A binder at this site has to satisfy two kinds of chemistry at once: a helical surface that mixes charged and nonpolar side chains, and a neighbouring strand that offers backbone hydrogen bonds. The target is the transcription regulator AsnC/Lrp ligand binding domain-containing protein from unclassified Candidatus Altiarchaeales, possibly just one domain of it, and the binder is a nanobody. All structures here are computer models, and every effect on binding is predicted from them rather than measured.

Target sequence: MAKAYLEIDVIAGKEKEVRDALMEINGVKSANLISGQHDVLAVVKGESYEAISESVLGEIGMVKGIKKTTTNFVFD

Starting nanobody: QVQLVESGGGSVQAGGSLRLSCAASGNTSSISLMGWFRQGPGKEREGVASIRIRRGPTYYTDSVKGRFTISQDNAKNTIYLQMNSLKPEDTAMYFCAGIKSSHGGGFAIGNIAYWGRGTQVTVSS

Backbone model:
């Protein structure tokens, strides 16, 4: 199983809606509101890094309220 | 460095079809994913469809699945959006968009490196 952290910027006021929508997606293991430079941090698992990339481009990337996503693949 | 030029917009009655084109020029080898956003009157710009260049996987927002088809002609550095069964709510300015990296983020407005000028699609009831 491959793993990634998604740092997510959202439209102001949509933080909870985006977090909740992300939790509905298969492969998203957690999504939390965070302080600092980004609004939401999600943990994503998939069969491969390519599978995670497909989910980020498709299901995750199309969630309404997201302004920007940054994928950090986990190699350990 | 990269220019995206849309064409194929116009007016059509509900139930009709249109085909949009987006030609890329310049340093097109740096583009890993292309697709379409749209913005209706008084609405936020939203993602519609995207395609991974050369590899081919396609992605769609729920409201257009089954009606719209994105495709590519890599020899011409062009993507297409075939829009069938058009509805008045599809009325919008349609923008071509491109991303430099398929691994760096999703098809979200803040990840887009290149934008076209837009082409208008108007669907009358």
């Amino acid at each position: 199983m491959a793993k990634a952290y998604l740092e997510i910027d959202v439209i102001a006021g949509k933080e909870k809606e985006v977090r909740d929508a992300l939790m509905e997606i298969n492969g998203v293991k957690s999504a939390n509101l965070i302080s600092g430079q980004h609004d939401v941090l999600a943990v994503v698992k998939g069969e491969s890094y390519e599978a995670i990339s497909e989910s980020v481009l498709g299901e995750i990337g199309m969630v309404k309220g997201i302004k920007k996503t940054t994928t950090n693949f986990v190699f350990d | 460095q990269v220019q995206l030029v849309e064409s194929g917009g116009g007016s059509v009655q509900a139930g009709g079809s249109l085909r949009l084109s987006c030609a890329a020029s310049g340093n097109t080898s740096s583009i890993s994913l292309m697709g379409w956003f749209r913005q209706g009157p008084g609405k936020e710009r939203e993602g519609v469809a995207s395609i991974r260049i050369r590899r081919g996987p396609t992605y769609y927002t729920d409201s257009v699945k089954g009606r719209f088809t994105i495709s590519q002609d890599n020899a011409k550095n062009t993507i297409y959006l075939q829009m069938n069964s058009l509805k008045p709510e599809d009325t919008a300015m349609y923008f071509c968009a491109g991303i430099k990296s398929s691994h760096g983020g999703g098809f979200a407005i803040g990840n887009i490196a290149y934008w076209g000028r837009g082409t208008q699609v108007t669907v009358s009831s």

Numbering is sequential along each chain, with no antibody scheme. Initially, the binder's CDR2 loop meets the target's helix around Glu54 and Leu57, while CDR3 runs along the target's strand from Lys67 to Thr69. Each mutant is made from and compared with the reference, the best design so far.

## Mutant 1

The short version for Arg52 to Asp in CDR2, with Gly104 to Asp, Gly110 to Pro and Asn111 to Ser in CDR3, is that binding is predicted to weaken. No reliable complex emerges. Asp52 would put like charges where Arg52 forms a salt bridge with the target's Glu54, and proline lacks the amide hydrogen that Gly110 can offer the target's Lys67 backbone. Either could contribute.

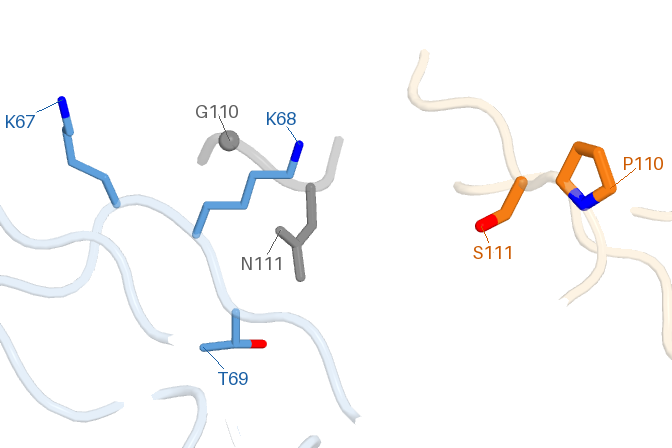
Asn111 to Ser and Gly110 to Pro, overlaid on the earlier pose near target Lys67, Lys68 and Thr69, with old side chains gray, new ones orange and target residues blue. Here and below, any dashes link polar atoms that lie close in one sampled model; some don't hold up in repeat predictions, and the text doesn't count them.

## Mutant 2

Taken together, Arg55 to Ser and Tyr59 to Phe in CDR2 are predicted to tighten binding, and both enter the reference. Ser55 hydrogen-bonds to the target's Glu54, whereas the arginine only grazed the target. Phe59 loses the tyrosine's bond to Glu54 and rests on the target's Ser55, Gly58 and Glu59. The binder's Phe107 also reaches the target's Met62, although its Leu33 leaves the target's Leu57. The pair seems to divide polar and packing duties more effectively.

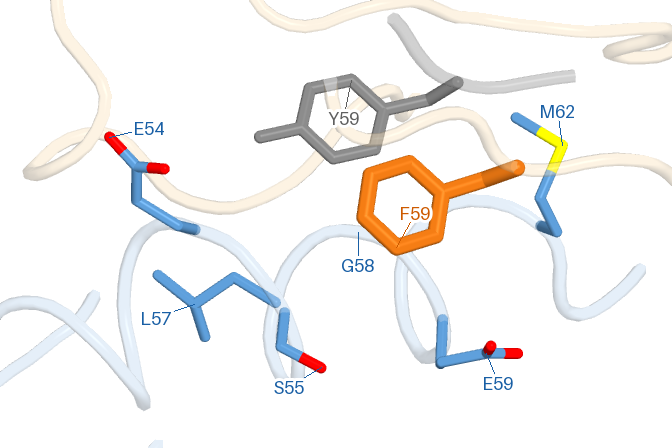
Tyr59 to Phe beside target Glu54, Ser55, Leu57, Gly58, Glu59 and Met62.

## Mutant 3

In a phrase, the prediction for Ser102 to Thr, Gly105 to His, Gly106 to Leu and Asn111 to Asp, all in CDR3, is much worse. The model finds no convincing arrangement. Gly106 had bonded to the target's Thr69 through its backbone, where leucine may crowd the loop, and aspartate cannot donate side-chain hydrogen bonds as Asn111 can.

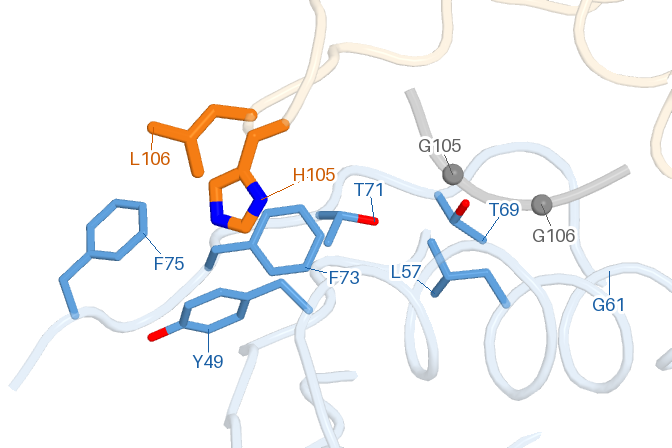
Gly106 to Leu and Gly105 to His, overlaid on the earlier pose near target Leu57, Gly61, Thr69 and Thr71.

## Mutant 4

The mutant with Gly105 to Phe and Phe107 to Leu in CDR3 is expected to bind less avidly than the reference. The new ring settles against the target's Thr71, but Leu107 gives up the target's Met62 and only brushes Gly61. The bond from the binder's Gly106 to the target's Thr69 also goes. In this setting, the losses apparently outweigh the gain.

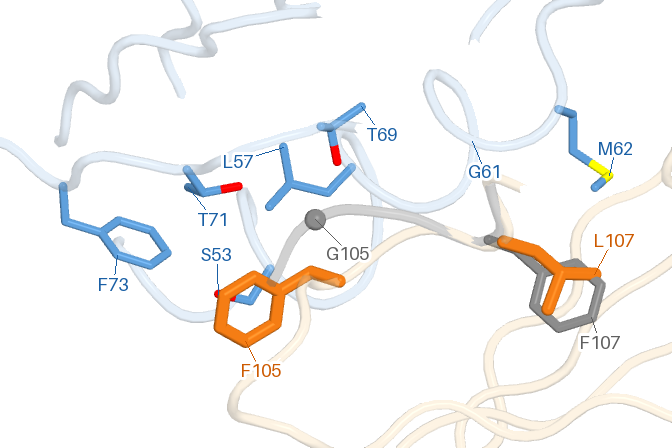
Gly105 to Phe and Phe107 to Leu near target Leu57, Gly61, Met62 and Thr71.

## Mutant 5

What Ile109 to Leu and Asn111 to Glu in CDR3 do to predicted binding is reduce it sharply. The placement becomes uncertain. In the reference, Ile109 lies against the target's Lys67, and Asn111 bonds to both the backbone and side chain of the target's Thr69. A longer, charged glutamate probably cannot reproduce that pairing, though the leucine may also matter.

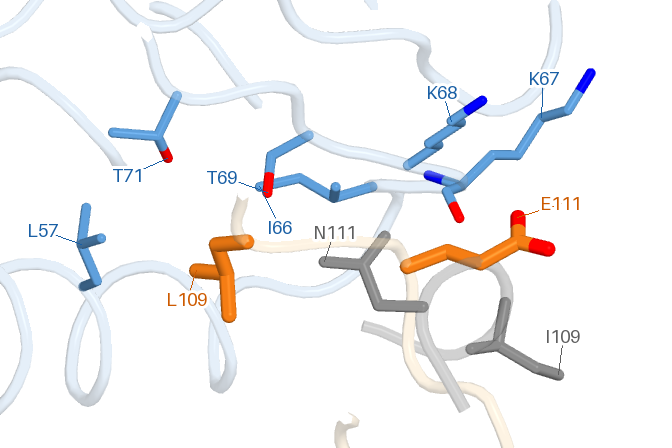
Asn111 to Glu and Ile109 to Leu near target Lys67, Lys68 and Thr69.

## Mutant 6

For Arg54 to Pro and Pro57 to Asn in CDR2, with Lys100 to Arg and Gly105 to Phe in CDR3, the short answer is better predicted binding. All four are carried forward. Asn57 bonds to the backbone and side chain of the target's Glu54, which the proline hardly reached. Binder positions 54 and 100 make no lasting contact, Phe105 skims the target's Leu57 and Thr71, and the bond from the binder's Gly106 is again lost. The new amide is a plausible but untested explanation.

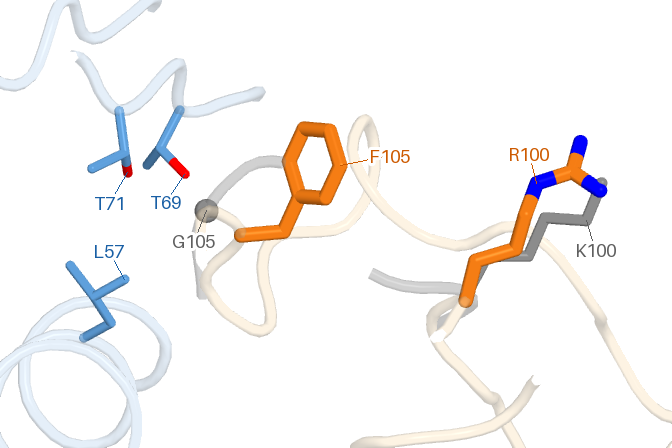
Gly105 to Phe and Lys100 to Arg, with target Leu57, Thr69 and Thr71.

## Mutant 7

As a pair, Ser101 to Lys and Phe107 to Leu in CDR3 are predicted to bind far less tightly than the reference. Position 101 has no stable contact either way, while Leu107 only grazes the target's Gly61 and Met62 where the ring had packed on Met62. That loosening may contribute, but hardly explains so large a drop.

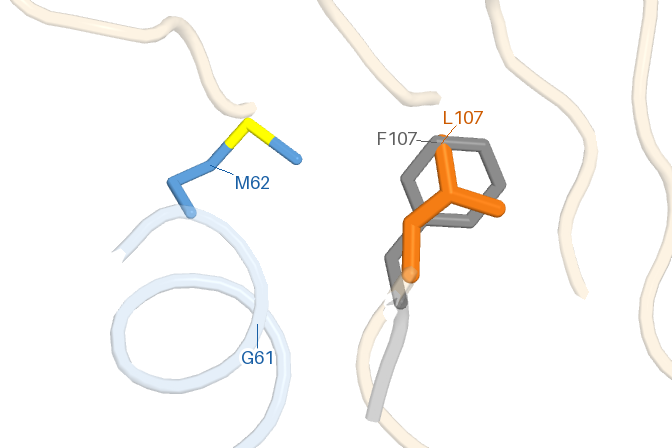
Phe107 to Leu beside target Gly61 and Met62.

## Mutant 8

Summed up briefly, Asn57 to Ser in CDR2 with Ala108 to Ile in CDR3 is predicted to be far worse. No dependable pose results. Serine is probably too short to keep both of the asparagine's bonds to the target's Glu54, and isoleucine adds bulk where alanine already touches the target's Ile66 and Lys68.

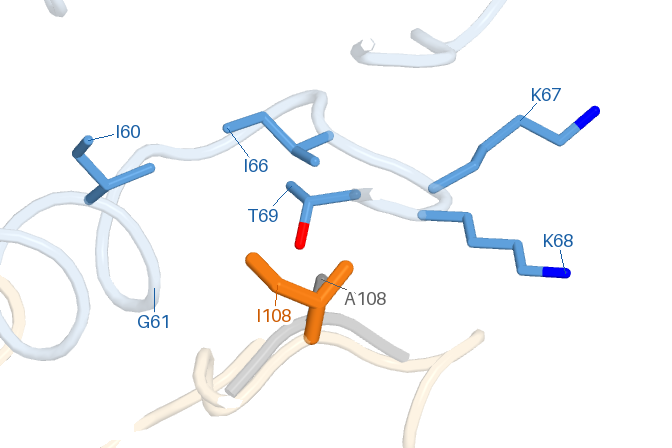
Ala108 to Ile near target Gly61, Ile66, Lys67, Lys68 and Thr69.

## Mutant 9

The mutant with Phe107 to Leu and Ile112 to Val in CDR3 is expected to bind more avidly, and becomes the reference. This time Leu107 stays packed on the target's Met62, and the binder's Phe105 closes onto the target's Thr71. Position 112 makes no steady contact before or after. Given mutants 4 and 7, the value of leucine seems to depend on the surrounding sequence.

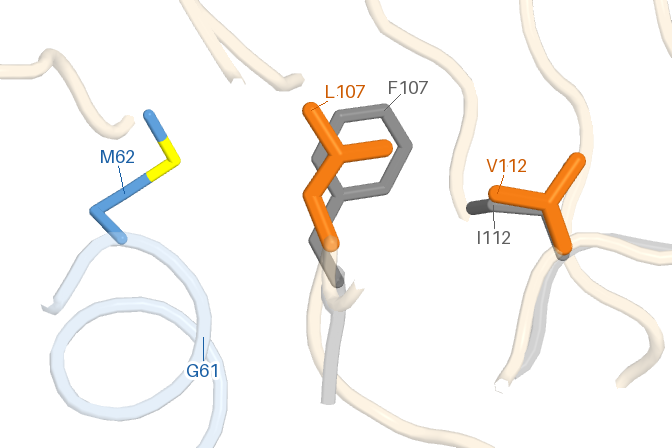
Phe107 to Leu and Ile112 to Val, with target Gly61 and Met62.

## Mutant 10

The modelled effect of Ala108 to Leu in CDR3 is a large loss of binding. The complex can no longer be placed with confidence. Alanine lightly touches the target's Gly61 and the stretch from Ile66 to Thr69, so this single mutation suggests a space between helix and strand too tight for leucine.

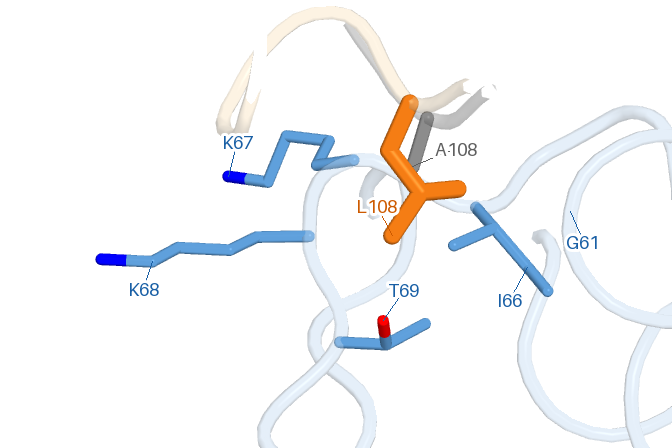
Ala108 to Leu, overlaid on the earlier pose near target Gly61 and Ile66 to Thr69.

## Mutant 11

The short version for Arg52 to Tyr in CDR2, with Leu107 to Ile, Gly110 to Leu and Asn111 to Asp in CDR3, is much weaker predicted binding. No trustworthy pose remains. The replaced residues contact the target's Ser53, Glu54, Met62 and Lys67 to Thr69, so helix and strand contacts are at risk together and no one mutation can be blamed.

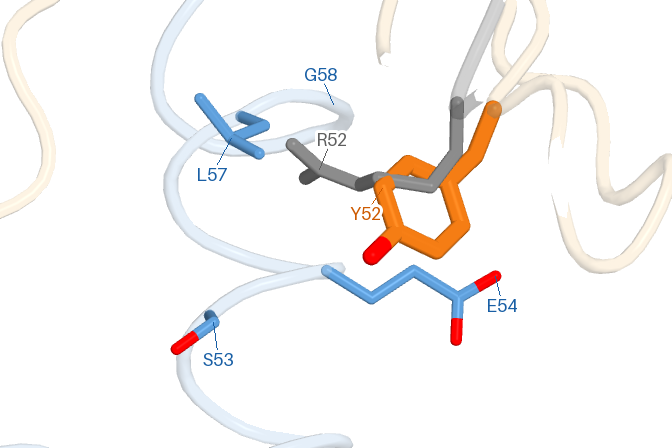
Arg52 to Tyr near target Ser53, Glu54, Leu57 and Gly58.

## Mutant 12

Taken alone, Ser55 to Thr in CDR2 is predicted to bind about as tightly as the reference, which is retained. Threonine keeps the hydrogen bond to the target's Glu54 and adds some packing against it. The shared hydroxyl appears to matter more than the extra methyl group.

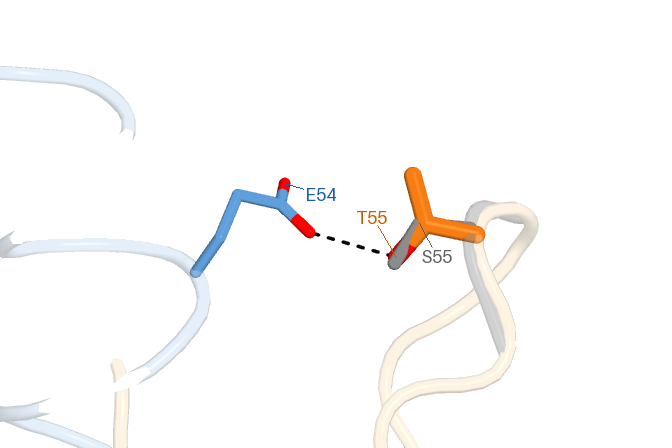
Ser55 to Thr beside target Glu54.

## Mutant 13

In brief, the forecast for Ala108 to Gly and Ile109 to Phe in CDR3 is much worse. The model settles on no clear pose. Glycine removes the methyl group lying between the target's helix and strand and may loosen the loop, while a ring may fit the target's Lys67 less well than isoleucine.

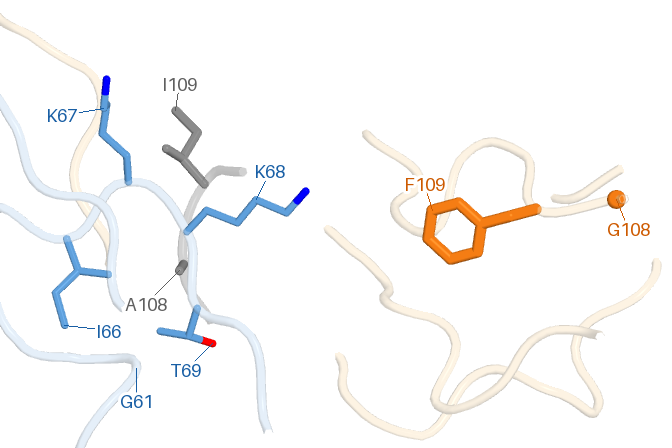
Ala108 to Gly and Ile109 to Phe, overlaid on the earlier pose near target Gly61, Ile66, Lys67 and Lys68.

## Mutant 14

The His103 to Asp mutant, altered in CDR3, is predicted to bind more avidly and becomes the reference. The histidine, initially bonded to the target's Ser53, has no persistent contact by this stage, and aspartate only just reaches the target's Thr69. The gain belongs to this mutation, but the contacts do not explain it.

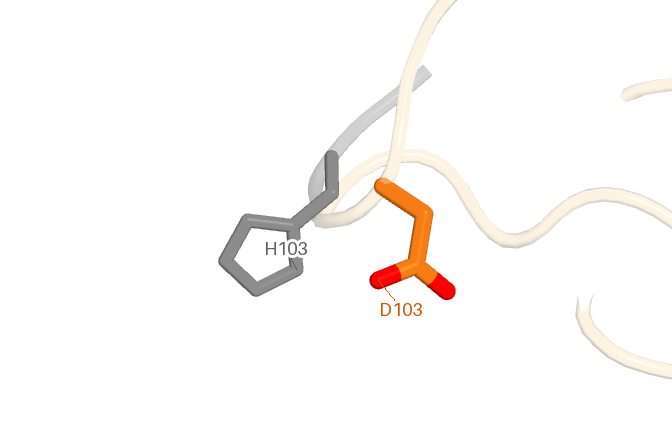
His103 to Asp, with no target residue close enough to be drawn.

## Mutant 15

What Ser50 to Glu and Arg52 to Gly in CDR2, with Phe105 to Leu and Leu107 to Glu in CDR3, do to computed binding is lower it greatly. No credible complex forms. By now Phe105 covers the target's Ser53, Leu57, Thr71 and Phe73. Shrinking it, removing the arginine side chain and setting two charges beside the target's nonpolar Met62 could each be costly.

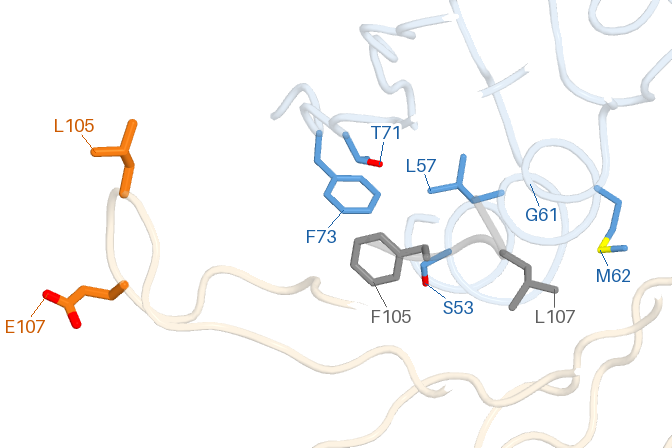
Phe105 to Leu and Leu107 to Glu, overlaid on the earlier pose near target Leu57, Met62, Thr71 and Phe73.

## Mutant 16

For Phe59 to Asn in CDR2, with Phe105 to Ile, Gly106 to Val and Ala108 to Gly in CDR3, the short answer is far poorer predicted binding. The pose is again unresolved. Two broadly packed rings disappear, including Phe59, which now extends to the target's Met62, and valine adds bulk close to the target's Leu57, Gly58 and Gly61. Their separate effects are unknown.

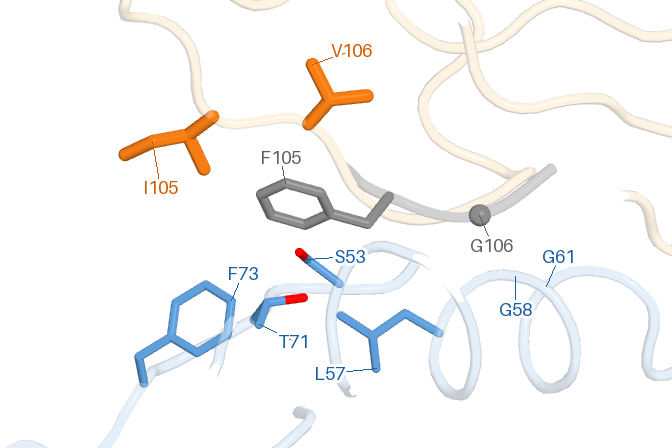
Phe105 to Ile and Gly106 to Val, overlaid on the earlier pose near target Leu57, Gly58, Gly61 and Phe73.

## Mutant 17

On its own, Leu107 to Ile in CDR3 is predicted to bind much less tightly than the reference. Isoleucine rests on the target's Gly61 instead of Met62. The binder's Phe59 also loses the target's Met62, and its Phe105 loses the target's Thr71. Since the two side chains are isomers, branching nearer the backbone probably upsets the fit.

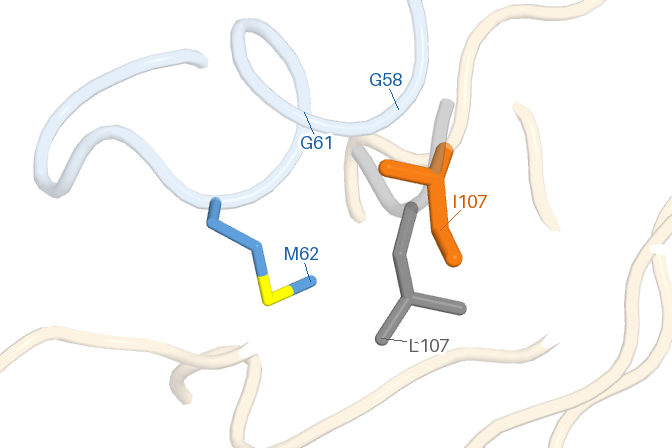
Leu107 to Ile near target Gly58, Gly61 and Met62.

## Mutant 18

Put briefly, Ser50 to His in CDR2 with Phe105 to Tyr in CDR3 is predicted to be much worse. His50 packs on the target's Met62, which serine only grazed, while the binder's Leu107 loses that contact. Tyr105 keeps the target's Ser53, Leu57 and Phe73 but not Thr71, and the binder's Asn111 loses one bond to the target's Thr69. The added bulk may displace CDR3.

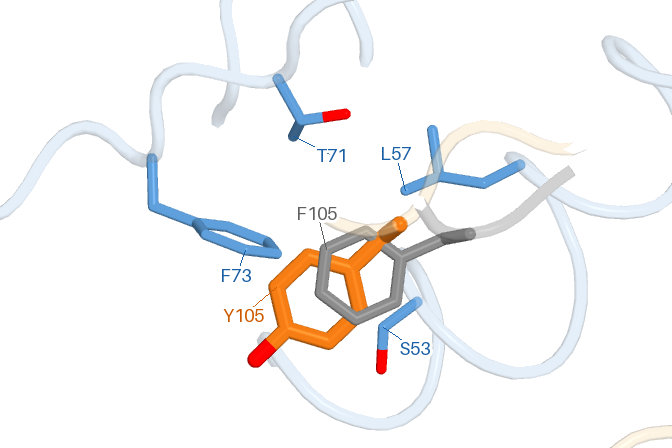
Phe105 to Tyr near target Ser53, Leu57, Thr71 and Phe73.

## Mutant 19

The mutant with Ser50 to Gly and Arg52 to Tyr in CDR2 is expected to bind less avidly than the reference. Gly50 makes no regular contact. Tyr52 keeps the arginine's contacts with the target's Ser53 and Glu54 and adds a bond to the Gly58 backbone. However, the binder's Glu46 loses its salt bridge to the target's Lys64, Asn57 loses one bond to the target's Glu54, and Phe59 leaves the target's Ser55. The local gain seems to cost more elsewhere.

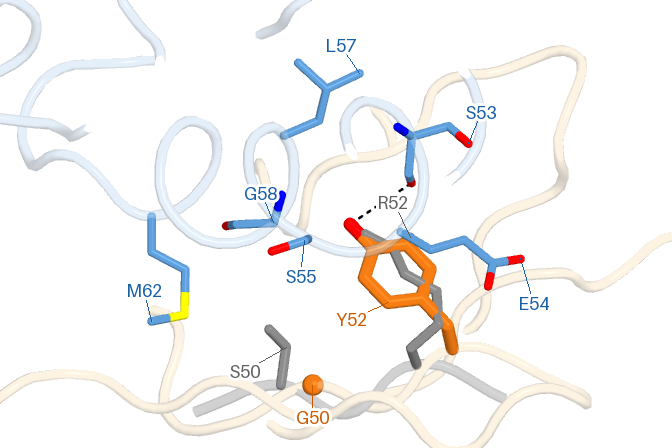
Arg52 to Tyr and Ser50 to Gly near target Ser53, Glu54, Gly58 and Met62.

## What the target asks of a binder

The best design is mutant 14, which also carries the mutations of mutants 2, 6 and 9. It has a confidently modelled interface and is predicted to bind far better than the starting nanobody.

Final nanobody: QVQLVESGGGSVQAGGSLRLSCAASGNTSSISLMGWFRQGPGKEREGVASIRIPSGNTFYTDSVKGRFTISQDNAKNTIYLQMNSLKPEDTAMYFCAGIRSSDGFGLAIGNVAYWGRGTQVTVSS

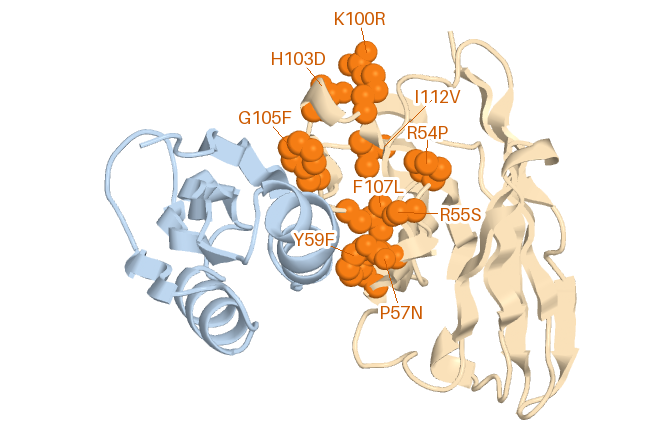
The final complex, with the target pale blue, the binder pale orange and side chains that differ from the start as orange spheres.

Around the target's Ser53 and Glu54, the predictions favor hydrogen-bond donors: the binder's Arg52, Asn57 and a small hydroxyl side chain at 55. They favor nonpolar packing nearby, with the binder's Phe59 along the helix, Phe105 across the target's Leu57, Thr71 and Phe73, and Leu107 on the target's Met62. Along the strand, the favored designs keep the binder's Ile109 and the Gly110 backbone against the target's Lys67, and the Asn111 amide on the target's Thr69. Framework Glu46 pairs with the target's Lys64, and the binder's Asp103 is preferred to histidine for reasons that remain unclear.

The clearest predicted penalties, each from a single mutation, are leucine at binder position 108 and isoleucine at 107. Every mutant that alters the binder's Arg52, Gly106, Ile109, Gly110 or Asn111 also fares worse, but always with other changes, so the case for preserving each of these is less direct.